Variants of a helical minibinder against a TetR family regulator

The target was a TetR family transcriptional regulator from Actinomycetes. The site was largely helical, running from an arginine-rich stretch near the N terminus, across an acidic patch, to a group of aromatic and aliphatic side chains.

Target sequence: MPRNRRPVDRAEKRSEIVAAATALFVDDGYDNTSMGRIAAAAGVTTNTIYWYFRDKDELLIGVLDEVHSETLTRFATLNQVPLGEQLLWAVGELERYHRLVDTVHARTSISRQIDEWHNRFHSTWEGWVSRELTRLGTPAADIEPMTRVSIFVVESMLTHPQTHREKRAILDLLFRTVGTPTPQ

The starting binder, 69 residues forming two helices: NGKEALFRLVEEVFEDEVALVERELARARRRRAEEGATAETNHEVERVEDRLEVARARLARERRFFATL

Predicted complex (target, then binder):
């Protein structure tokens, strides 16, 4: 166990374990990836993983936090694109990580910590859509319903096959009456 | 402007994560003070400390990244 390591060194080892788990959960799926496989991929023992993570769901949250953090960093580079384009981009990211998305959805009813993570994830993105709708001059009474519809549309696109062109057309239609971001 | 508003929103998400983990650490330390410094309560504090270090490193990285844009 890394009891004598500095906190920075333990955090680095934790991050290495998360990186190995991320690759396996994304490529092979949560249910198809054992803690033993993750340990082997990270070059550590299974006991070492349990030092950092009580169980597989706690490790999954570490993976989700890292993927979401990296996604937010890339999202920040999308400045000055319309909200519909932002959501189209977000759909592409969720499709890239579809095994993680499916795992989260399957586990919200049976894992309190996954359910809580999922709720925070939704709050983050709903908050962003709501703020963008406000900035675009959307009437106050419409902001909450439009935010909800936007999230429903994104979620529906993940479960129903559609081409990129079809997704773009749907999002363009949804936001046609809202307008583009106001220039400063 | 729109670029600054987007960076501030993302920064707020990372700040909120740090704050969440700080509350969890305070809870873990309070439990240790109340129940005693056992292997279990010490280990829980260390796990949360490791999470906090990662969360703080993410926030610092994002602030440096945004400073270059």
């Amino acid at each position: 166990m890394p009891r004598n390591r500095r906190p920075v060194d333990r955090a680095e080892k934790r991050s290495e374990i998360v990186a190995a788990a991320t690759a396996l959960f994304v490529d092979d799926g949560y249910d198809n990836t054992s803690m033993g496989r993750i340990a082997a991929a990270a070059g550590v023992t299974t006991n070492t993983i349990y030092w950092y993570f009580r169980d597989k769901d706690e490790l999954l949250i570490g993976v989700l936090d890292e993927v979401h953090s990296e996604t937010l960093t890339r999202f920040a580079t999308l400045n000055q694109v319309p909200l519909g384009e932002q959501l189209l981009w977000a759909v592409g990211e969720l499709e890239r990580y579809h095994r993680l998305v499916d795992t989260v959805h399957a586990r919200t009813s049976i894992s309190r910590q996954i359910d809580e993570w999922h709720n925070r994830f939704h709050s983050t993105w709903e908050g962003w859509v709501s703020r963008e709708l406000t900035r675009l001059g959307t009437p106050a009474a419409d902001i909450e319903p439009m935010t909800r519809v936007s999230i429903f549309v994104v979620e529906s696109m993940l479960t129903h096959p559609q081409t990129h062109r079809e997704k773009r057309a749907i999002l363009d239609l949804l936001f046609r009456t809202v307008g583009t971001p106001t220039p400063q | 402007n729109g670029k600054e508003a987007l960076f501030r929103l993302v920064e707020e998400v990372f700040e909120d994560e740090v704050a969440l983990v700080e509350r969890e650490l305070a809870r873990a330390r309070r439990r240790r003070a109340e129940e005693g410094a056992t292997a279990e309560t010490n280990h829980e504090v260390e796990r949360v400390e490791d999470r906090l270090e990662v969360a703080r490193a993410r926030l610092a990285r994002e602030r440096r990244f945004f400073a270059t844009l």

All structures and effects described here came from computation, not from experiment. Mutations always refer to the binder, and each design was compared with the working design, the best one up to that point.

For F14Y with R61L, the predicted binding outlook was strongly negative. In the starting binder, F14 on helix 1 lay against target S69, and R61 on helix 2 hydrogen-bonded to the same serine. Adding a hydroxyl and removing a hydrogen-bond donor may have upset that spot, but the variant could not be placed reliably on the target, and neither mutation could be singled out.

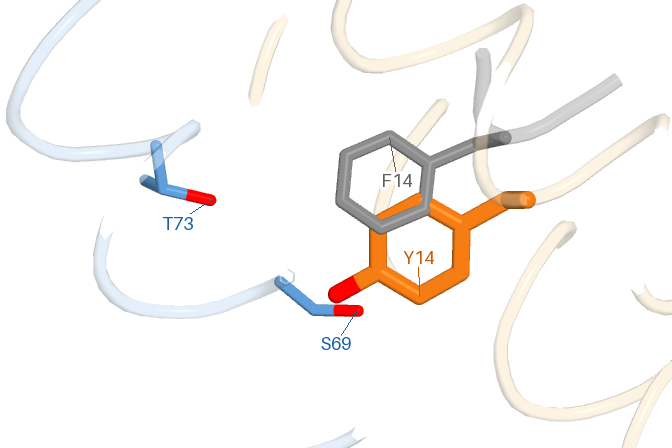
F14Y beside target S69 and T73, with the old side chain gray, the new one orange and target residues blue. Throughout, dashed lines are the polar contacts of just the one model drawn; some don't hold up in repeat predictions, and the text doesn't count them.

In the D50Y variant, predicted recognition of the target was far poorer. Binder D50, on helix 2, had formed a salt bridge with target R10. No dependable complex emerged with tyrosine, plausibly because a bulky neutral ring cannot replace that charge pair.

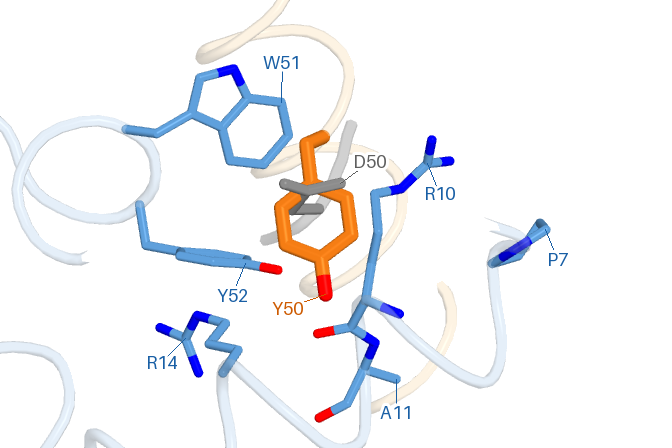
D50Y among target P7, R10, A11, R14, W51 and Y52.

The variant carrying R51H and E62L was predicted to associate more readily than the start. Binder R51 had sat close to target R14, positive against positive, whereas histidine rested on that arginine and, being mostly neutral, probably eased the repulsion. Binder L62 kept the glutamate's contact with target T73 without its hydrogen bond. Elsewhere, binder D50 gained contact with target Y52, while binder E49 lost its salt bridge to target R10. The credit could not be divided, and both mutations entered the working design.

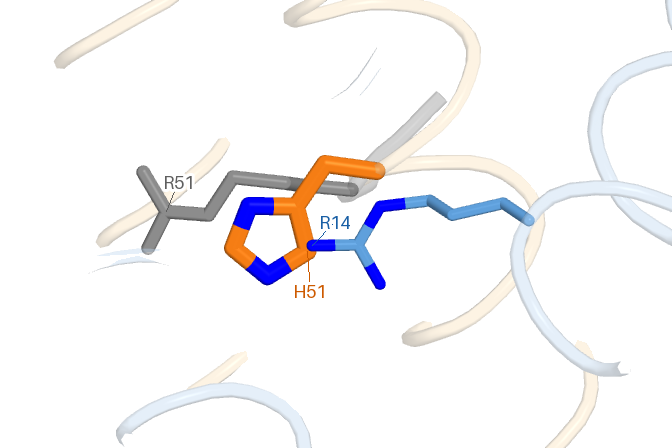
R51H next to target R14.

With L20V, modelled binding deteriorated. Leucine and valine at this helix 1 position both only grazed target R120, and a distant contact between binder L6 and target N79 disappeared. The local contacts did not explain the result, although valine's lower helix propensity may have contributed.

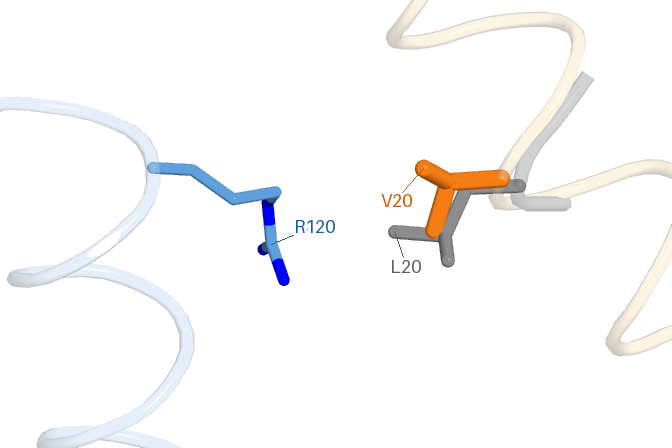
L20V near target R120.

The takeaway for K3L was a large drop in predicted binding. Binder K3, at the beginning of helix 1, had leaned on N79 in a target loop, and the variant found no convincing position. A flexible, charged side chain may suit that polar neighbour better than leucine does.

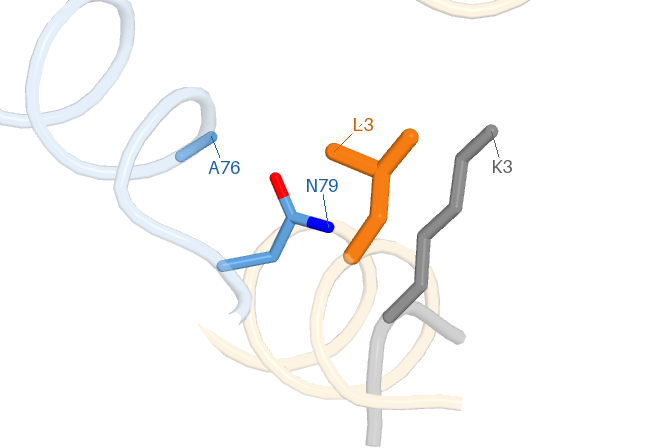
K3L with target A76 and N79.

For K3Y with L9Y, the computed outlook was also strongly negative. Binder K3 had touched target N79, and binder L9 had rested on target W128, but the new complex was too uncertain to read. Since replacing the lysine alone had already been costly, its loss might have sufficed here, leaving the effect of L9Y unknown.

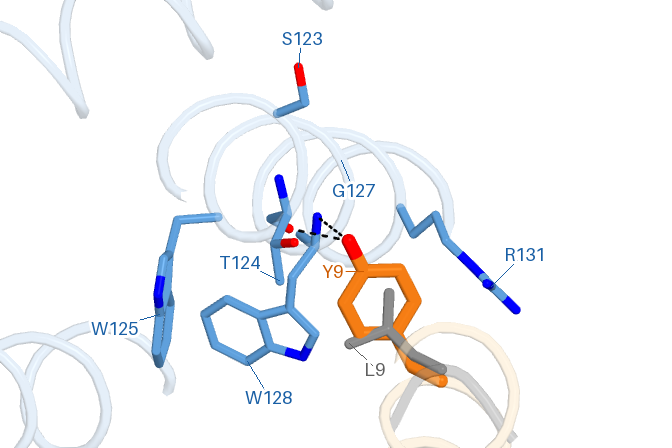
L9Y among target T124, W125, W128 and R131.

With H51D and L62N, recognition was predicted to be far poorer than in the working design. Binder H51 had contacted target R14, and binder L62 target T73. Aspartate might have been expected to pair with the arginine, yet no reliable binding mode appeared. Both replacements were short, polar and poor at forming helices, so they may have cost packing or weakened helix 2.

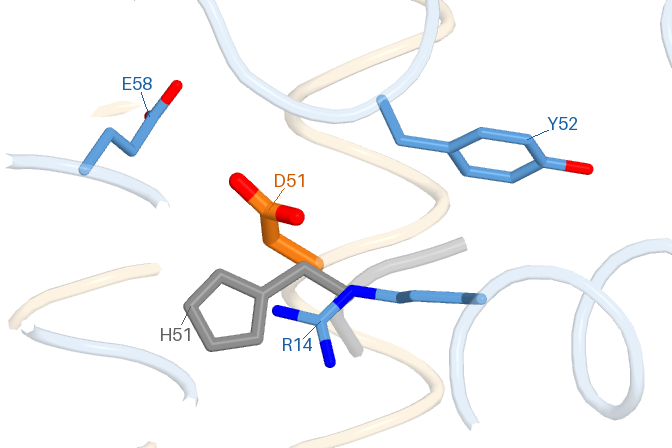
H51D with target R14, Y52 and E58.

The variant combining F14L and E46F was expected to associate much less readily. Binder F14 had spanned target S69 and L72, while binder E46 lay against target W51. Leucine may have covered too little surface, or the new ring may have fitted badly beside the tryptophan; without a trustworthy structure, the two could not be distinguished.

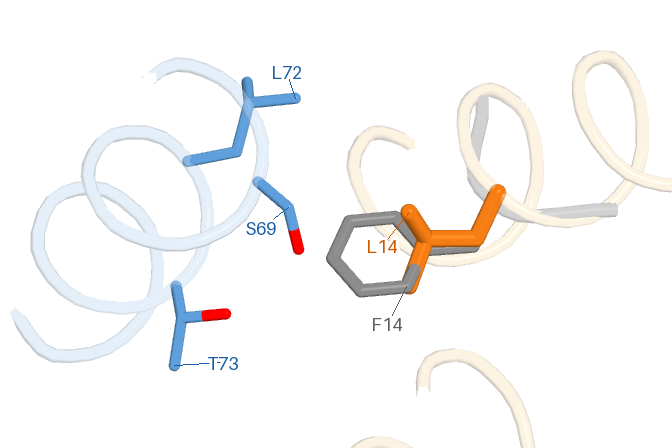
F14L beside target S69, L72 and T73.

With L9F alone, modelled binding improved greatly. The leucine had reached only target W128, whereas phenylalanine contacted target L72, F75, T124, W125 and W128. The larger, flat ring appeared to fill a hydrophobic pocket between target helices. Smaller gains accompanied it, including binder V10 against target A76 and a hydrogen bond from binder R47 to the backbone of target Y50. L9F was carried forward.

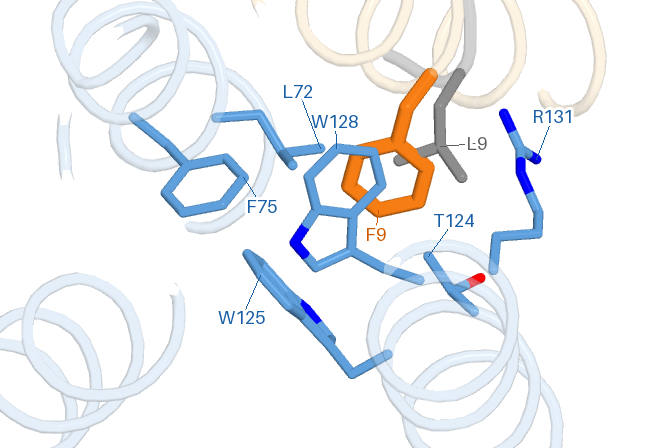
L9F among target L72, F75, T124, W125 and W128.

For L6M with F66L, the upshot was better predicted binding. Binder M6 kept the leucine's contacts with target F75, A76 and W128 and extended to L78, N79 and Q86, as a longer, flexible side chain can on an uneven surface. Binder L66 largely withdrew from target A76, which binder L69 now touched. Binder A5 and F7 also picked up target W128 and N79 respectively, although the recent gains at binder V10 and R47 lapsed. Methionine's reach was a plausible cause, but neither mutation was tested alone. Both joined the working design.

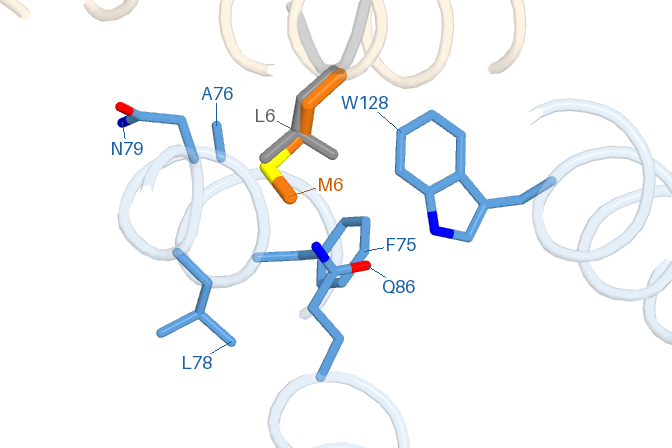
L6M with target F75, A76, L78, N79, Q86 and W128.

For A5V, the predicted outlook was neutral. Valine preserved the alanine's contact with target W128 and added target R131 and R135, while binder M6 lost target Q86. Touching two flexible arginines apparently brought little net benefit, and alanine stayed.

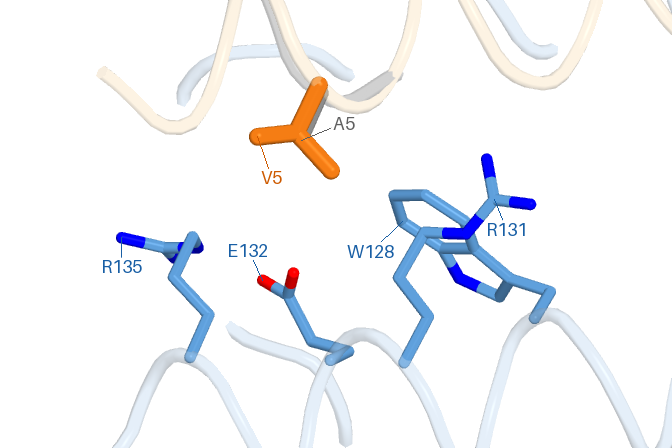
A5V near target W128, R131, E132 and R135.

In the variant with F14W and E46D, computed recognition was far poorer. Tryptophan retained target S69 and L72 and added D65 and H68, and the shortened binder D46 still met target W51. However, binder R47 lost its hydrogen bond to the backbone of target W51, binder L62 left target T73, and binder M6 left target Q86. The larger ring may have nudged the helices out of position, though the aspartate could also have been responsible.

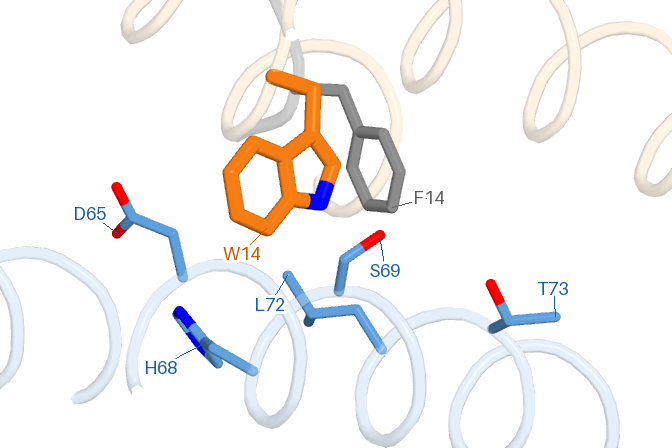
F14W beside target D65, H68, S69 and L72.

The E53L variant was predicted to associate about as readily as the working design. Binder E53, on helix 2, had touched target A11, and leucine touched both A11 and P7. The glutamate had made no salt bridge to the target, which may explain why its charge was dispensable. The mutation was not kept.

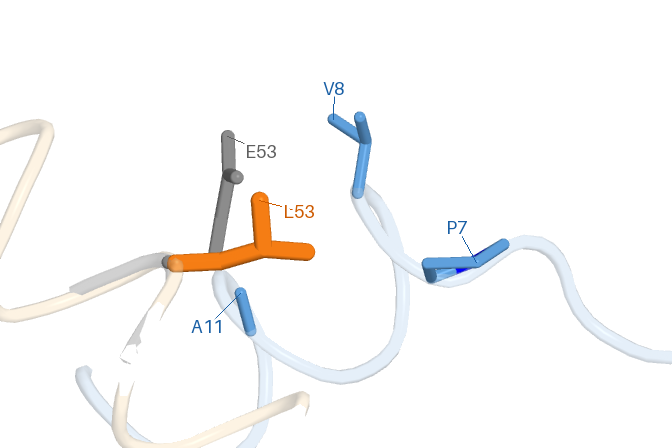
E53L with target P7, V8 and A11.

With N1Q, modelled binding held steady. The binder's terminal asparagine had only brushed target R135, and glutamine made no lasting contact, so there was probably little to gain or lose. Asparagine remained.

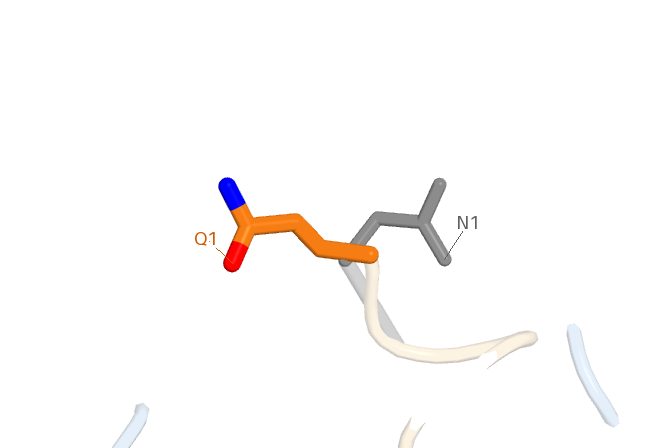
N1Q, with no target residue close enough to be drawn.

The takeaway for F9L with R58K was weaker predicted binding. Back as leucine, binder position 9 gave up target L72, F75, T124 and W125 and held only W128. Binder K58 kept the salt bridge to target E66, trading contact with target D65 for a hydrogen bond to target S69. Given the effect of L9F alone, the emptied pocket was the likelier cause, and neither mutation was adopted.

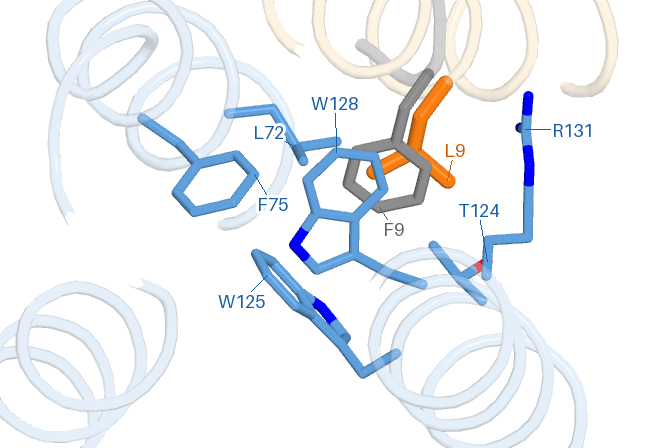
F9L among target L72, F75, T124, W125 and W128.

The best design overall carried L6M, L9F, R51H, E62L and F66L. It was predicted to bind far better than the start, with a confidently modelled interface.

Its sequence: NGKEAMFRFVEEVFEDEVALVERELARARRRRAEEGATAETNHEVERVEDHLEVARARLARLRRFLATL

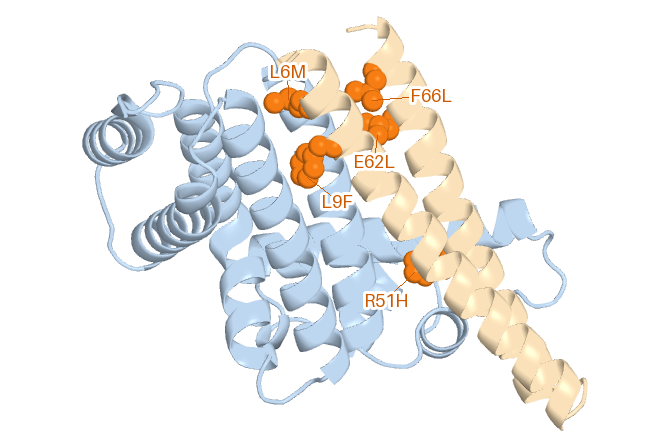
The whole final complex, with the target pale blue, the binder pale orange and side chains that differ from the start as orange spheres.

On helix 1, the predictions favored hydrophobic side chains fitted to the target surface around L72, F75 and W128. Phenylalanine at binder position 9 had the clearest support, while methionine at 6 was favored in combination with leucine at 66. Binder K3 and F14 were best left alone, although F14 was only ever changed alongside another residue.

On helix 2, they favored complementing the target's charges: aspartate at binder position 50 against target R10, and histidine at 51 beside target R14, the latter together with leucine at 62 on target T73. Salt bridges from binder E44 and R58 to target R54 and E66 persisted, but were not tested in isolation. Binder positions 1, 5 and 53 tolerated the mutations tried without benefit. The predictions argued against losing the charge at binder position 3 or 50, valine at 20, and short polar residues at 51 and 62 together. Reaching more target residues was not sufficient in itself; the clearest predicted gain came when added bulk filled a hydrophobic pocket and left the rest of the interface intact.